# Mutations in a nanobody against a zinc-ribbon domain-containing protein

The target was a zinc-ribbon domain-containing protein from Sphingopyxis, and the binder was a nanobody; each chain is numbered sequentially as shown.

Target sequence: MSREYVYEARDLVDAGAMHYNVLARCPCGHASILESIDLWDWFRRRGWDIRMRSVPRRLKCSACEDAGRARQGPSIELVRKEATVMLPSADMREFKREVQRRR

Starting nanobody, the first reference: QVQLQESGGGLVQPGGSLRLSCAASGRFVSRAIISWFRQAPGKEREFVAVAGPNPASSFYADSVQGRFTVSRDDAKNTVYLQMNSLKPEDTAVYYCAIRTMSWLEGDKRYWGQGTQVTVSA

Co-folded model of the target and the binder:
């Protein structure tokens, strides 16, 4: 009866706690899997909105940027696959604190 | 740290061909975005090509479309630039560049040392 829905993970903290990563996709065909907890900490340190619907606004396709193409808004999807791009490592104390706060 | 090693440059006649290689090593180079740029004397560095995860996802500057082909060997973390029908206008130092924190604002390109391509009669 239960099923797993993407919107059960409403923000990057939920995604990290549920062991999802973020697949980012550009219409140009470039795609990468971003570690959700590292991505959360990147957003947190900048005061950016961590809700899933807001995350794409802060992403850009680096291939399109190199090519000088107009920025196309990437899409995101939650996946249970290992990250394919390395980000700066998250402050895990802050992440664990935020997860605990939501209990 | 990331290291890039370009090779394959040289002197060729107009209409000739060269194949450039860019081998990446270091942390975070797997599936990284690797691009070719070039800089002619007195000009700003300009984009040439970016290797996508497959040929349909590769991009080229208009000035080289149809003459240059980029490809990649992910097992070797190496990108190739096949340059055909070379023109004097293609004379430049060719650089490969890598981005290891793609998708984030403020990511940086790391550059190779460059390899000279000279097209002259």
């Amino acid at each position: 009866m239960s099923r797993e829905y993407v919107y059960e993970a409403r923000d990057l903290v939920d995604a990290g706690a549920m062991h999802y990563n973020v697949l980012a996709r550009c219409p140009c065909g470039h795609a990468s899997i971003l570690e959700s907890i590292d991505l959360w900490d990147w957003f947190r340190r900048r005061g950016w909105d961590i809700r899933m619907r807001s995350v794409p606004r802060r992403l850009k396709c680096s291939a399109c940027e190199d090519a000088g193409r107009a920025r196309q808004g990437p899409s995101i999807e939650l996946v249970r696959k290992e990250a394919t791009v390395m980000l700066p490592s998250a402050d895990m104390r802050e992440f664990k604190r935020e997860v605990q706060r939501r209990r | 740290q990331v290291q890039l090693q370009e090779s394959g440059g040289g002197l060729v006649q107009p209409g000739g061909s060269l194949r450039l290689s860019c081998a990446a090593s270091g942390r975070f180079v797997s599936r990284a975005i690797i691009s070719w740029f070039r800089q002619a004397p007195g000009k700003e560095r300009e984009f040439v090509a970016v290797a996508g995860p497959n040929p349909a996802s590769s991009f080229y500057a208009d000035s080289v479309q149809g003459r240059f082909t980029v490809s990649r060997d992910d097992a070797k973390n190496t990108v190739y630039l096949q340059m055909n029908s070379l023109k004097p206008e293609d004379t430049a130092v060719y650089y490969c560049a890598i981005r290891t924190m793609s998708w984030l604002e403020g990511d940086k390109r790391y550059w190779g040392q460059g390899t000279q391509v000279t097209v002259s009669a």

Every structure and every binding outcome described here was computed, and none was measured.

(1) The first candidate carried asparagine in place of Arg31, in the first binding loop (CDR1), and leucine in place of Gly52, in the second (CDR2). It was predicted to bind better than the reference, and both mutations were carried forward. Arg31 had made only marginal contact with the target's Thr84, whereas Asn31 rested against it. Gly52 had touched nothing steadily; Leu52 lay against the target's Gly29 and His30. The likeliest benefit is the added nonpolar surface at position 52, though the two mutations were not separated.

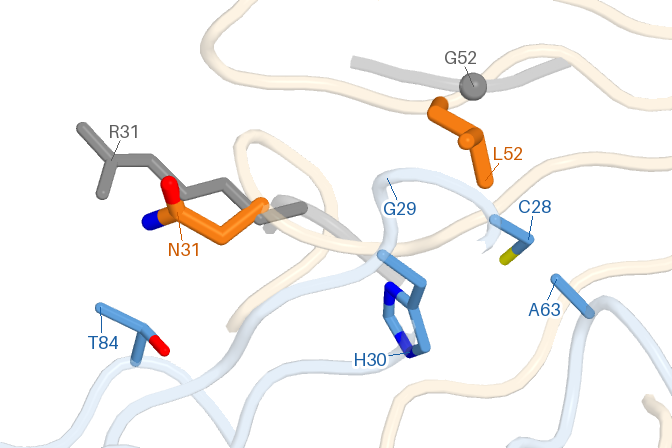
Close-up of leucine in place of Gly52 and asparagine in place of Arg31, near the target's Gly29, His30 and Thr84, with old side chains gray, new ones orange and target residues blue. In every panel, a dashed line is a polar contact in that particular model; the text counts only contacts that most of the models share.

(2) The next candidate combined tyrosine in place of Phe59, in CDR2, with threonine in place of Leu104, in the third loop (CDR3). It came out far behind in the prediction, and the reference was kept. Phe59 had covered the target's Cys28, Ala63, Ala67 and Arg69; Tyr59 kept only Cys28 and Arg69. Leu104 had packed against Trp42 and Leu87 of the target, with a backbone hydrogen bond to Lys60, and Thr104 kept only Trp42. Both replacements added a polar hydroxyl where the contacts had been largely nonpolar, which may explain the loss, but their shares cannot be told apart.

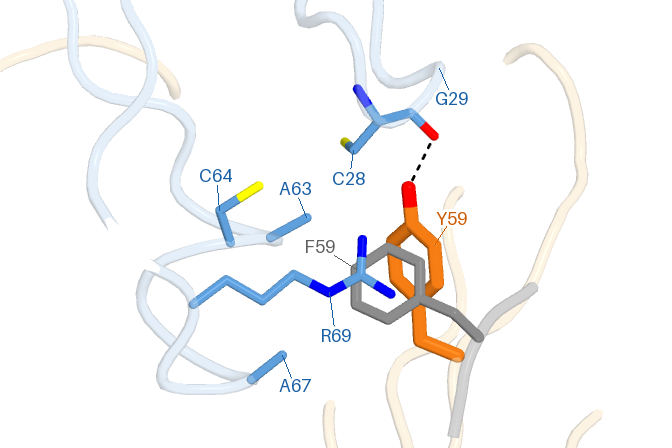
Close-up of tyrosine in place of Phe59, with the target's Cys28, Ala63, Ala67 and Arg69 among the residues drawn.

(3) Tryptophan in place of Phe59 was then tried together with asparagine in place of Asp107, in CDR3. The modelled interaction got weaker, and the reference stood. Trp59 kept all the contacts of Phe59 and added the target's Cys64, so the contacts at this position do not account for the result. Asp107 had formed a salt bridge with the target's Lys60 and a hydrogen bond to Ser62; Asn107 kept only the hydrogen bond. Losing a negative charge beside a lysine is one possible reason.

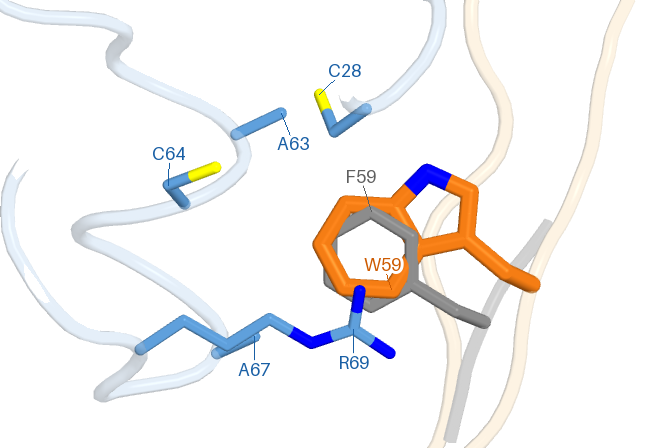
Close-up of tryptophan in place of Phe59, beside the target's Cys28, Ala63, Cys64, Ala67 and Arg69.

(4) In this candidate, two CDR3 residues changed: methionine in place of Trp103 and glutamine in place of Leu104. It was predicted to bind worse, so neither mutation was retained. Trp103 had been buried among many target residues, including Ala24, Cys26, His30, Leu34 and Pro74, and was hydrogen-bonded to Ser32. Met103 kept part of that packing but lost Cys26 and the bond to Ser32. Gln104 still touched Leu87 but no longer Trp42. The smaller, non-aromatic side chain at position 103 probably filled the site less well, although the change at Leu104 may also have contributed.

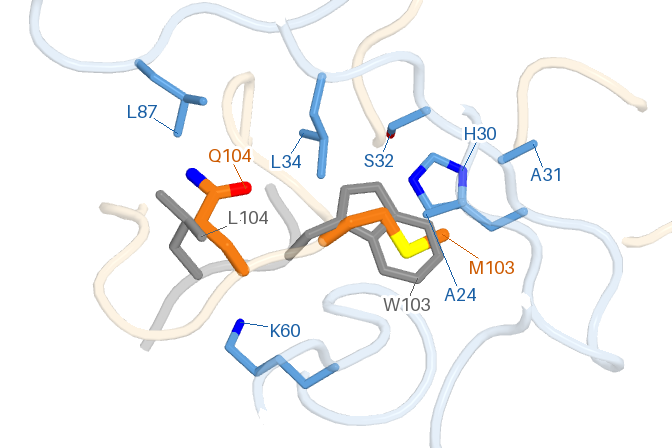
Close-up of methionine in place of Trp103 and glutamine in place of Leu104, with the target's Ala24, His30, Ser32, Leu34 and Leu87 among the residues drawn.

(5) Histidine in place of Leu52, in CDR2, was paired with tyrosine in place of Glu105, in CDR3. The prediction put this candidate level with the reference, which was kept. His52 still lay against the target's Gly29 and His30 and added a hydrogen bond to the backbone of His30. Glu105 had formed a salt bridge with the target's Arg71 while sitting uncomfortably near the like-charged Glu65. Tyr105 replaced the salt bridge with a hydrogen bond to Arg71 and packed on Arg58, Leu59 and Lys60. Gains and losses may simply have balanced.

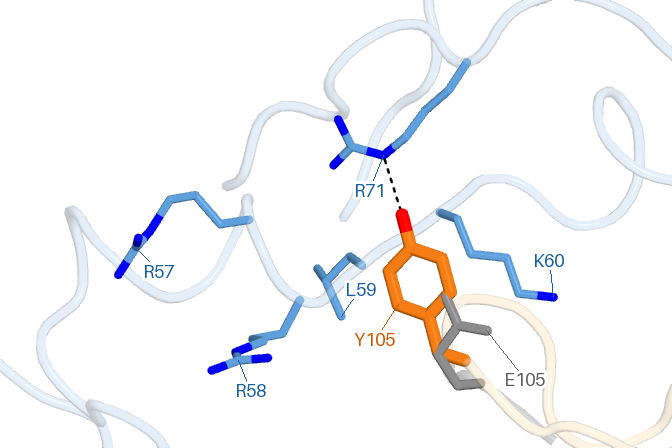
Close-up of tyrosine in place of Glu105, beside the target's Arg58, Leu59, Lys60 and Arg71.

(6) Glycine in place of Ser35, in CDR1, came with serine in place of Gly106, in CDR3. This candidate fell behind in the prediction, and the reference did not change. Ser35 had packed on the target's Asp66 and hydrogen-bonded to it; Gly35, with no side chain, made no steady contact. Position 106 touched nothing steadily before or after. The lost polar contact with Asp66 is therefore a reasonable explanation, though not an isolated one.

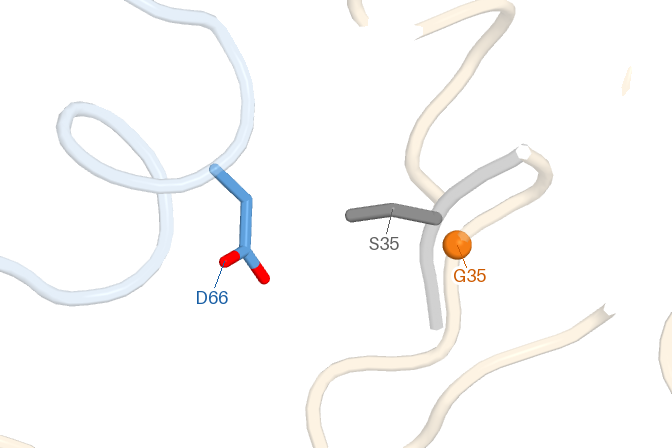
Close-up of glycine in place of Ser35, beside the target's Asp66.

(7) Here tyrosine took the place of Thr100 and glutamate the place of Ser102, both in CDR3. The modelled interaction got stronger, and the candidate became the new reference with both mutations. Position 100 made only marginal contact with the target's Val85 and Met86 in either form. Ser102 had likewise only grazed its surroundings, while Glu102 hydrogen-bonded to the target's His30 and Ser32 and packed on Val85. The longer, charged side chain at position 102 probably helped by reaching these polar partners, but a contribution from Tyr100 cannot be excluded.

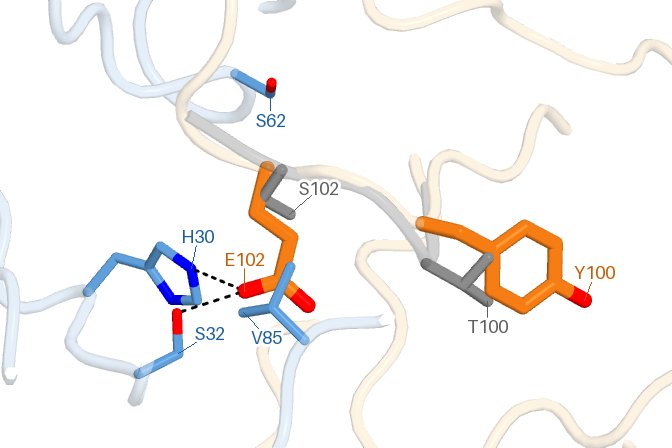
Close-up of glutamate in place of Ser102 and tyrosine in place of Thr100, near the target's His30, Ser32, Ser62 and Val85.

(8) Isoleucine in place of Arg99 and methionine in place of Tyr100, neighbours in CDR3, made up the next candidate. It was predicted to bind worse than the reference, which remained in use. Arg99 had formed salt bridges with the target's Glu65 and Asp66 and touched Ser62. Ile99 still touched Ser62 and Asp66 but could not pair with either acid. Met100 lost even the slight contact of Tyr100. The missing positive charge is the more plausible cause.

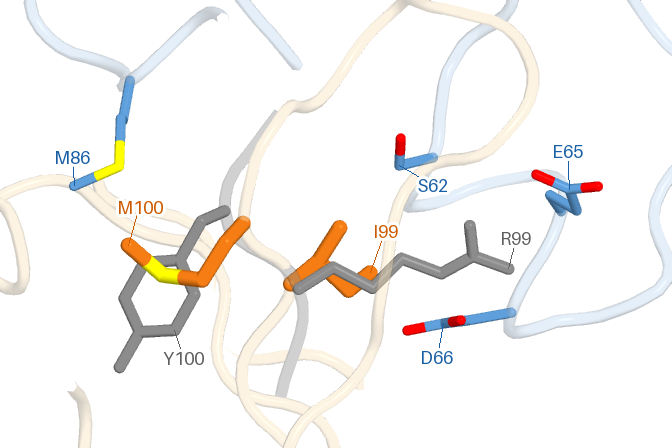
Close-up of isoleucine in place of Arg99 and methionine in place of Tyr100, near the target's Ser62, Glu65, Asp66 and Met86.

(9) Lysine in place of Ser35, in CDR1, was combined with glutamine in place of Tyr100, in CDR3. The prediction ranked the pair below the reference, and neither was adopted. Lys35 in fact gained contacts: a salt bridge with the target's Asp66 and a hydrogen bond to Ser62. Elsewhere, however, the binder's Ile33 lost its contact with Ser62, and Ser57 lost Gly29. Gln100 kept only a faint touch on Met86. The bulk of lysine may have disturbed its neighbours, but the contacts do not settle the matter.

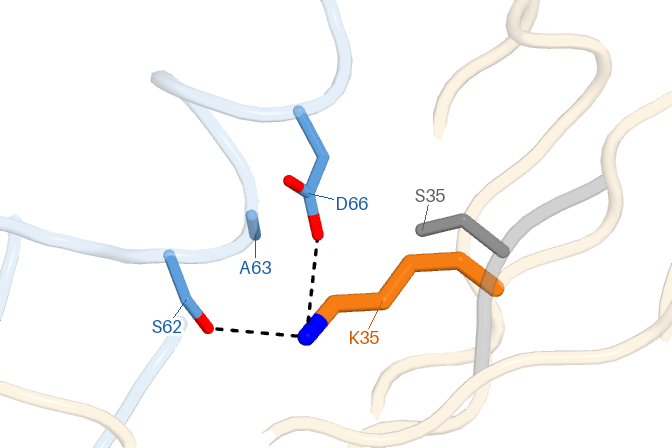
Close-up of lysine in place of Ser35, beside the target's Ser62, Ala63 and Asp66.

(10) Proline in place of Ser57, in CDR2, joined leucine in place of Tyr100, in CDR3. Its predicted binding was about the same, and the reference was retained. Ser57 had hydrogen-bonded to the backbone of the target's Gly29 and packed on it; Pro57 did neither and only grazed Cys28. Leu100, by contrast, packed on the target's Met86, with a hydrogen bond between the two backbones. The new nonpolar contact may have offset the loss at position 57.

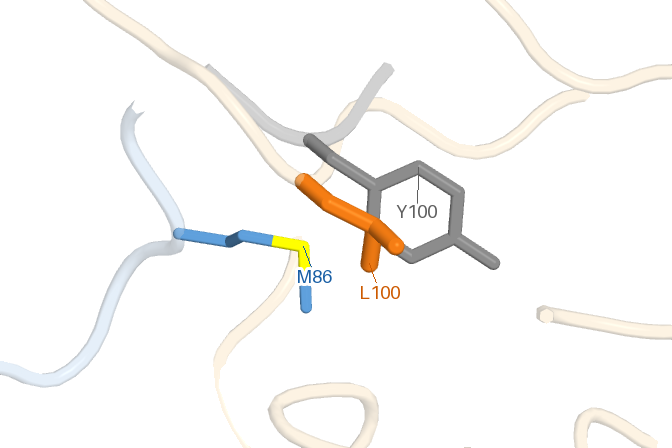
Close-up of leucine in place of Tyr100, beside the target's Met86.

(11) This candidate had phenylalanine in place of Arg27, in CDR1, and glutamine in place of Met101, in CDR3. It came out behind in the prediction, and both mutations were dropped. Arg27 had made only marginal contact with the target's Met86, and Phe27 made none that lasted. Met101 had packed against Trp42, Leu87 and Pro88 of the target; Gln101 held only Pro88. A polar side chain probably suits this nonpolar surface poorly, though the change at position 27 was not tested separately.

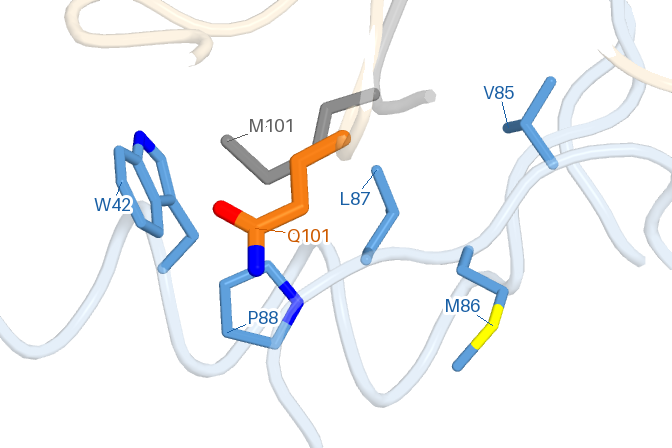
Close-up of glutamine in place of Met101, with the target's Trp42, Leu87 and Pro88 among the residues drawn.

(12) Leucine in place of Ser57, in CDR2, was tried with valine in place of Trp103, in CDR3. The modelled interaction became much weaker, and the reference stayed. Leu57 still packed on the target's Gly29 but lost the hydrogen bond to its backbone. Val103 kept the backbone pairing with Lys60, yet its side chain met only Ser32 and Leu34, leaving Ala24, Cys26, His30, Cys61 and Pro74 uncovered. Valine is much smaller than tryptophan, which probably explains much of the drop, with some share possibly due to position 57.

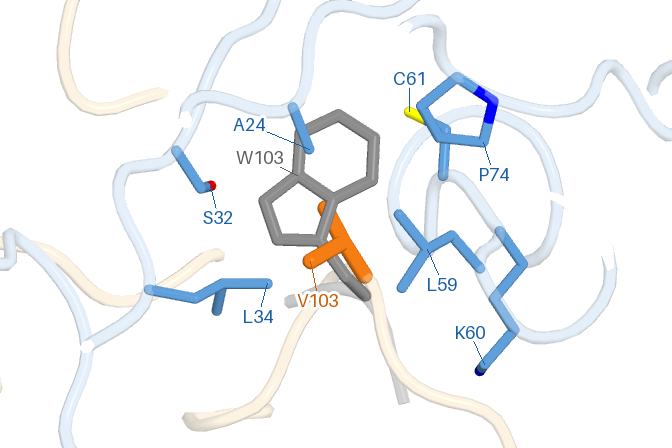
Close-up of valine in place of Trp103, with the target's Ala24, Ser32, Leu34, Cys61 and Pro74 among the residues drawn.

(13) Glycine in place of Leu52, in CDR2, accompanied alanine in place of Met101, in CDR3. Predicted binding was worse, so the reference held. Leu52 had packed on the target's His30, and Gly52 made no steady contact. Ala101 still touched Trp42 and Pro88 but no longer reached Leu87. Both mutations trimmed nonpolar side chains, and the lost surface may account for the result without showing which mattered more.

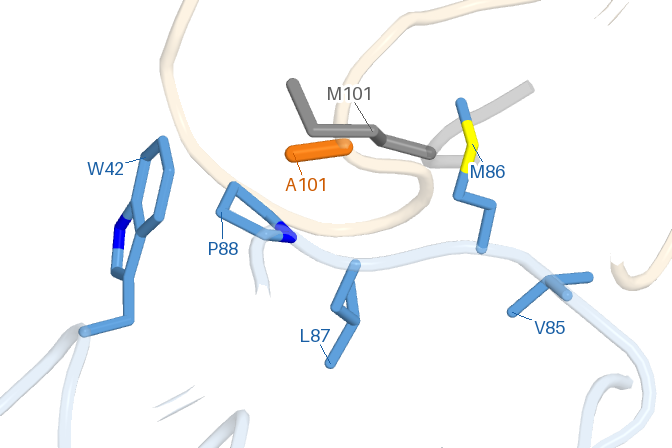
Close-up of alanine in place of Met101, with the target's Trp42, Leu87 and Pro88 among the residues drawn.

(14) Serine in place of Leu52, in CDR2, and alanine in place of Leu104, in CDR3, formed the next candidate. It too was predicted to bind worse, and the reference was unchanged. Ser52 only grazed the target's His30, where Leu52 had packed firmly. Ala104 kept Trp42 but lost Leu87. Shorter side chains at both positions probably left the target less well covered, and the two effects remain entangled.

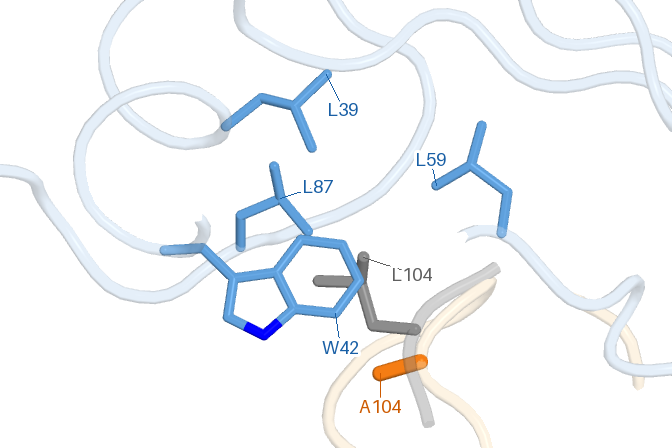
Close-up of alanine in place of Leu104, with the target's Leu39, Trp42 and Leu87 among the residues drawn.

(15) Two CDR1 residues changed next: serine in place of Phe28 and leucine in place of Ala32. This candidate came out ahead in the prediction and became the reference, with both mutations kept. Position 28 had no steady target contact before or after. Ala32 had none either, but Leu32 packed on the target's Val85. Some hydrogen bonds were lost elsewhere, including that of Glu102 to Ser32. The new nonpolar contact at Val85 is the likeliest gain, although Ser28 may have helped in ways the contacts do not show.

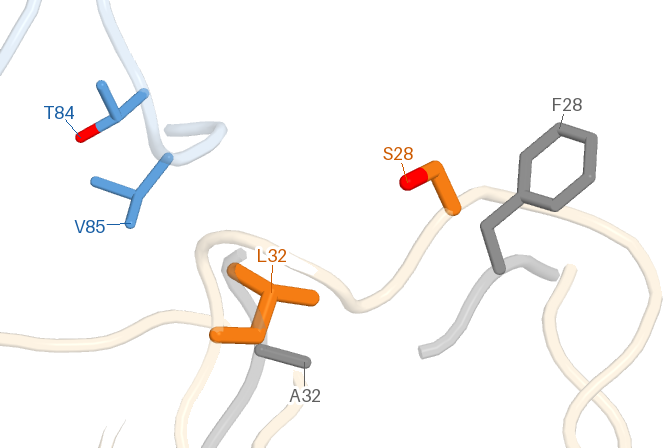
Close-up of leucine in place of Ala32 and serine in place of Phe28, near the target's Thr84 and Val85.

(16) Aspartate in place of Asn31 and threonine in place of Ser35, both in CDR1, came next. The modelled interaction was essentially unchanged, and the reference was kept. Asp31 packed on the target's Thr84 just as Asn31 had. Thr35 preserved both the packing on Asp66 and the hydrogen bond to it. Each replacement is close in size and polarity to the original, which fits the even result.

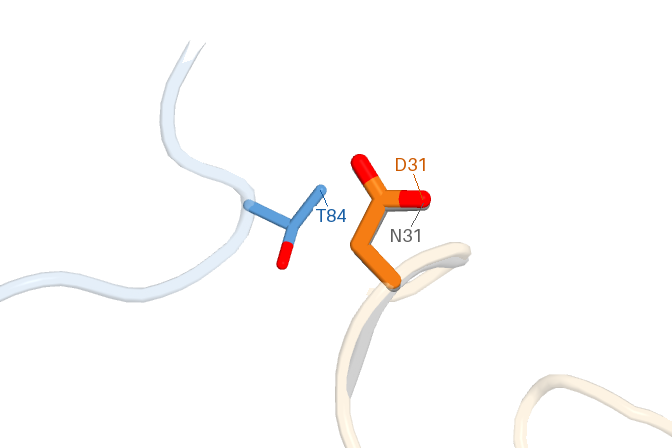
Close-up of aspartate in place of Asn31, beside the target's Thr84.

(17) Methionine in place of Glu102 and phenylalanine in place of Arg109, both in CDR3, made up this candidate. It was predicted to bind worse, and neither mutation was kept. Glu102 had hydrogen-bonded to the target's His30 and packed on Ser62; Met102 packed on His30, Ser62 and Val85 but lost the hydrogen bond. Arg109 had formed a salt bridge with the target's Asp66, which Phe109 could only pack against. The lost polar and charged interactions probably outweighed the added packing.

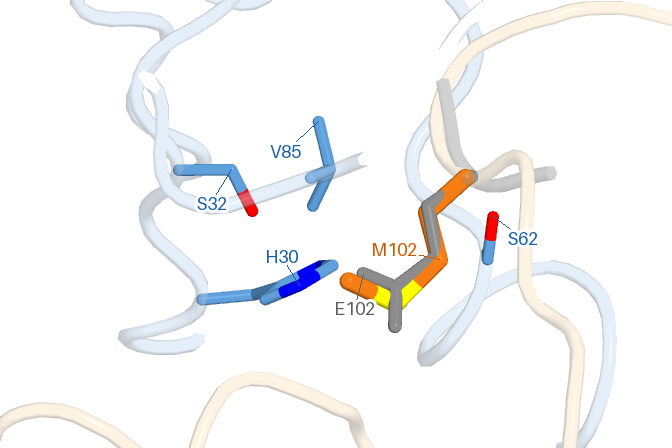
Close-up of methionine in place of Glu102, near the target's His30, Ser32, Ser62 and Val85.

The best design overall was the reference set by candidate 15, carrying Ser28, Asn31, Leu32, Leu52, Tyr100 and Glu102. It was predicted to bind far better than the starting nanobody.

Final nanobody: QVQLQESGGGLVQPGGSLRLSCAASGRSVSNLIISWFRQAPGKEREFVAVALPNPASSFYADSVQGRFTVSRDDAKNTVYLQMNSLKPEDTAVYYCAIRYMEWLEGDKRYWGQGTQVTVSA

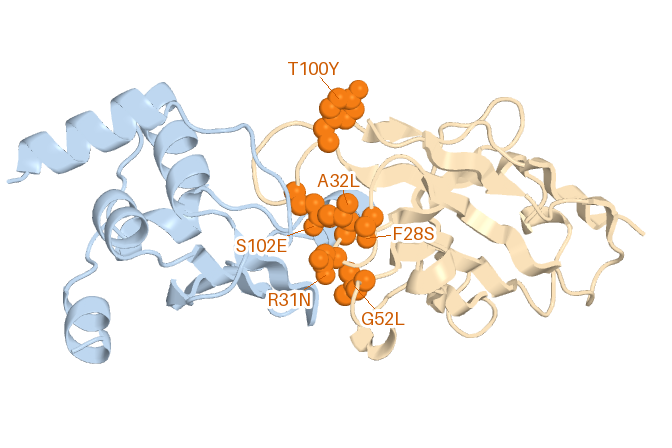
The whole final complex, with the target pale blue, the binder pale orange and the side chains that differ from the start shown as orange spheres.

The predictions favor a binder that buries a large aromatic side chain in the target's central groove. Tryptophan at position 103 filled this role, and both smaller replacements fell behind, each alongside another mutation. Around it, nonpolar side chains are favored: leucine at 104 and methionine at 101, facing the target's Trp42, Leu87 and Pro88, and phenylalanine at 59, over Cys28, Ala63 and Ala67. Polar or shortened versions of these are best avoided, though tryptophan at 59 also fell behind for reasons that remain unclear.

Position 52 appears to need a side chain that reaches the target's His30. Leucine did so, and histidine drew level in company, whereas glycine and serine did not. Leucine at 32 adds a likely useful contact with Val85.

The target's acidic patch, Glu65 and Asp66, calls for positive charge from arginine at 99 and 109, with a small hydroxyl-bearing residue, serine or threonine, at 35. Glutamate at 102 suits the polar surface near His30. Positions 31 and 105 seem more tolerant. Because mutations were always tested in pairs, each of these preferences is an inference, not an isolated effect.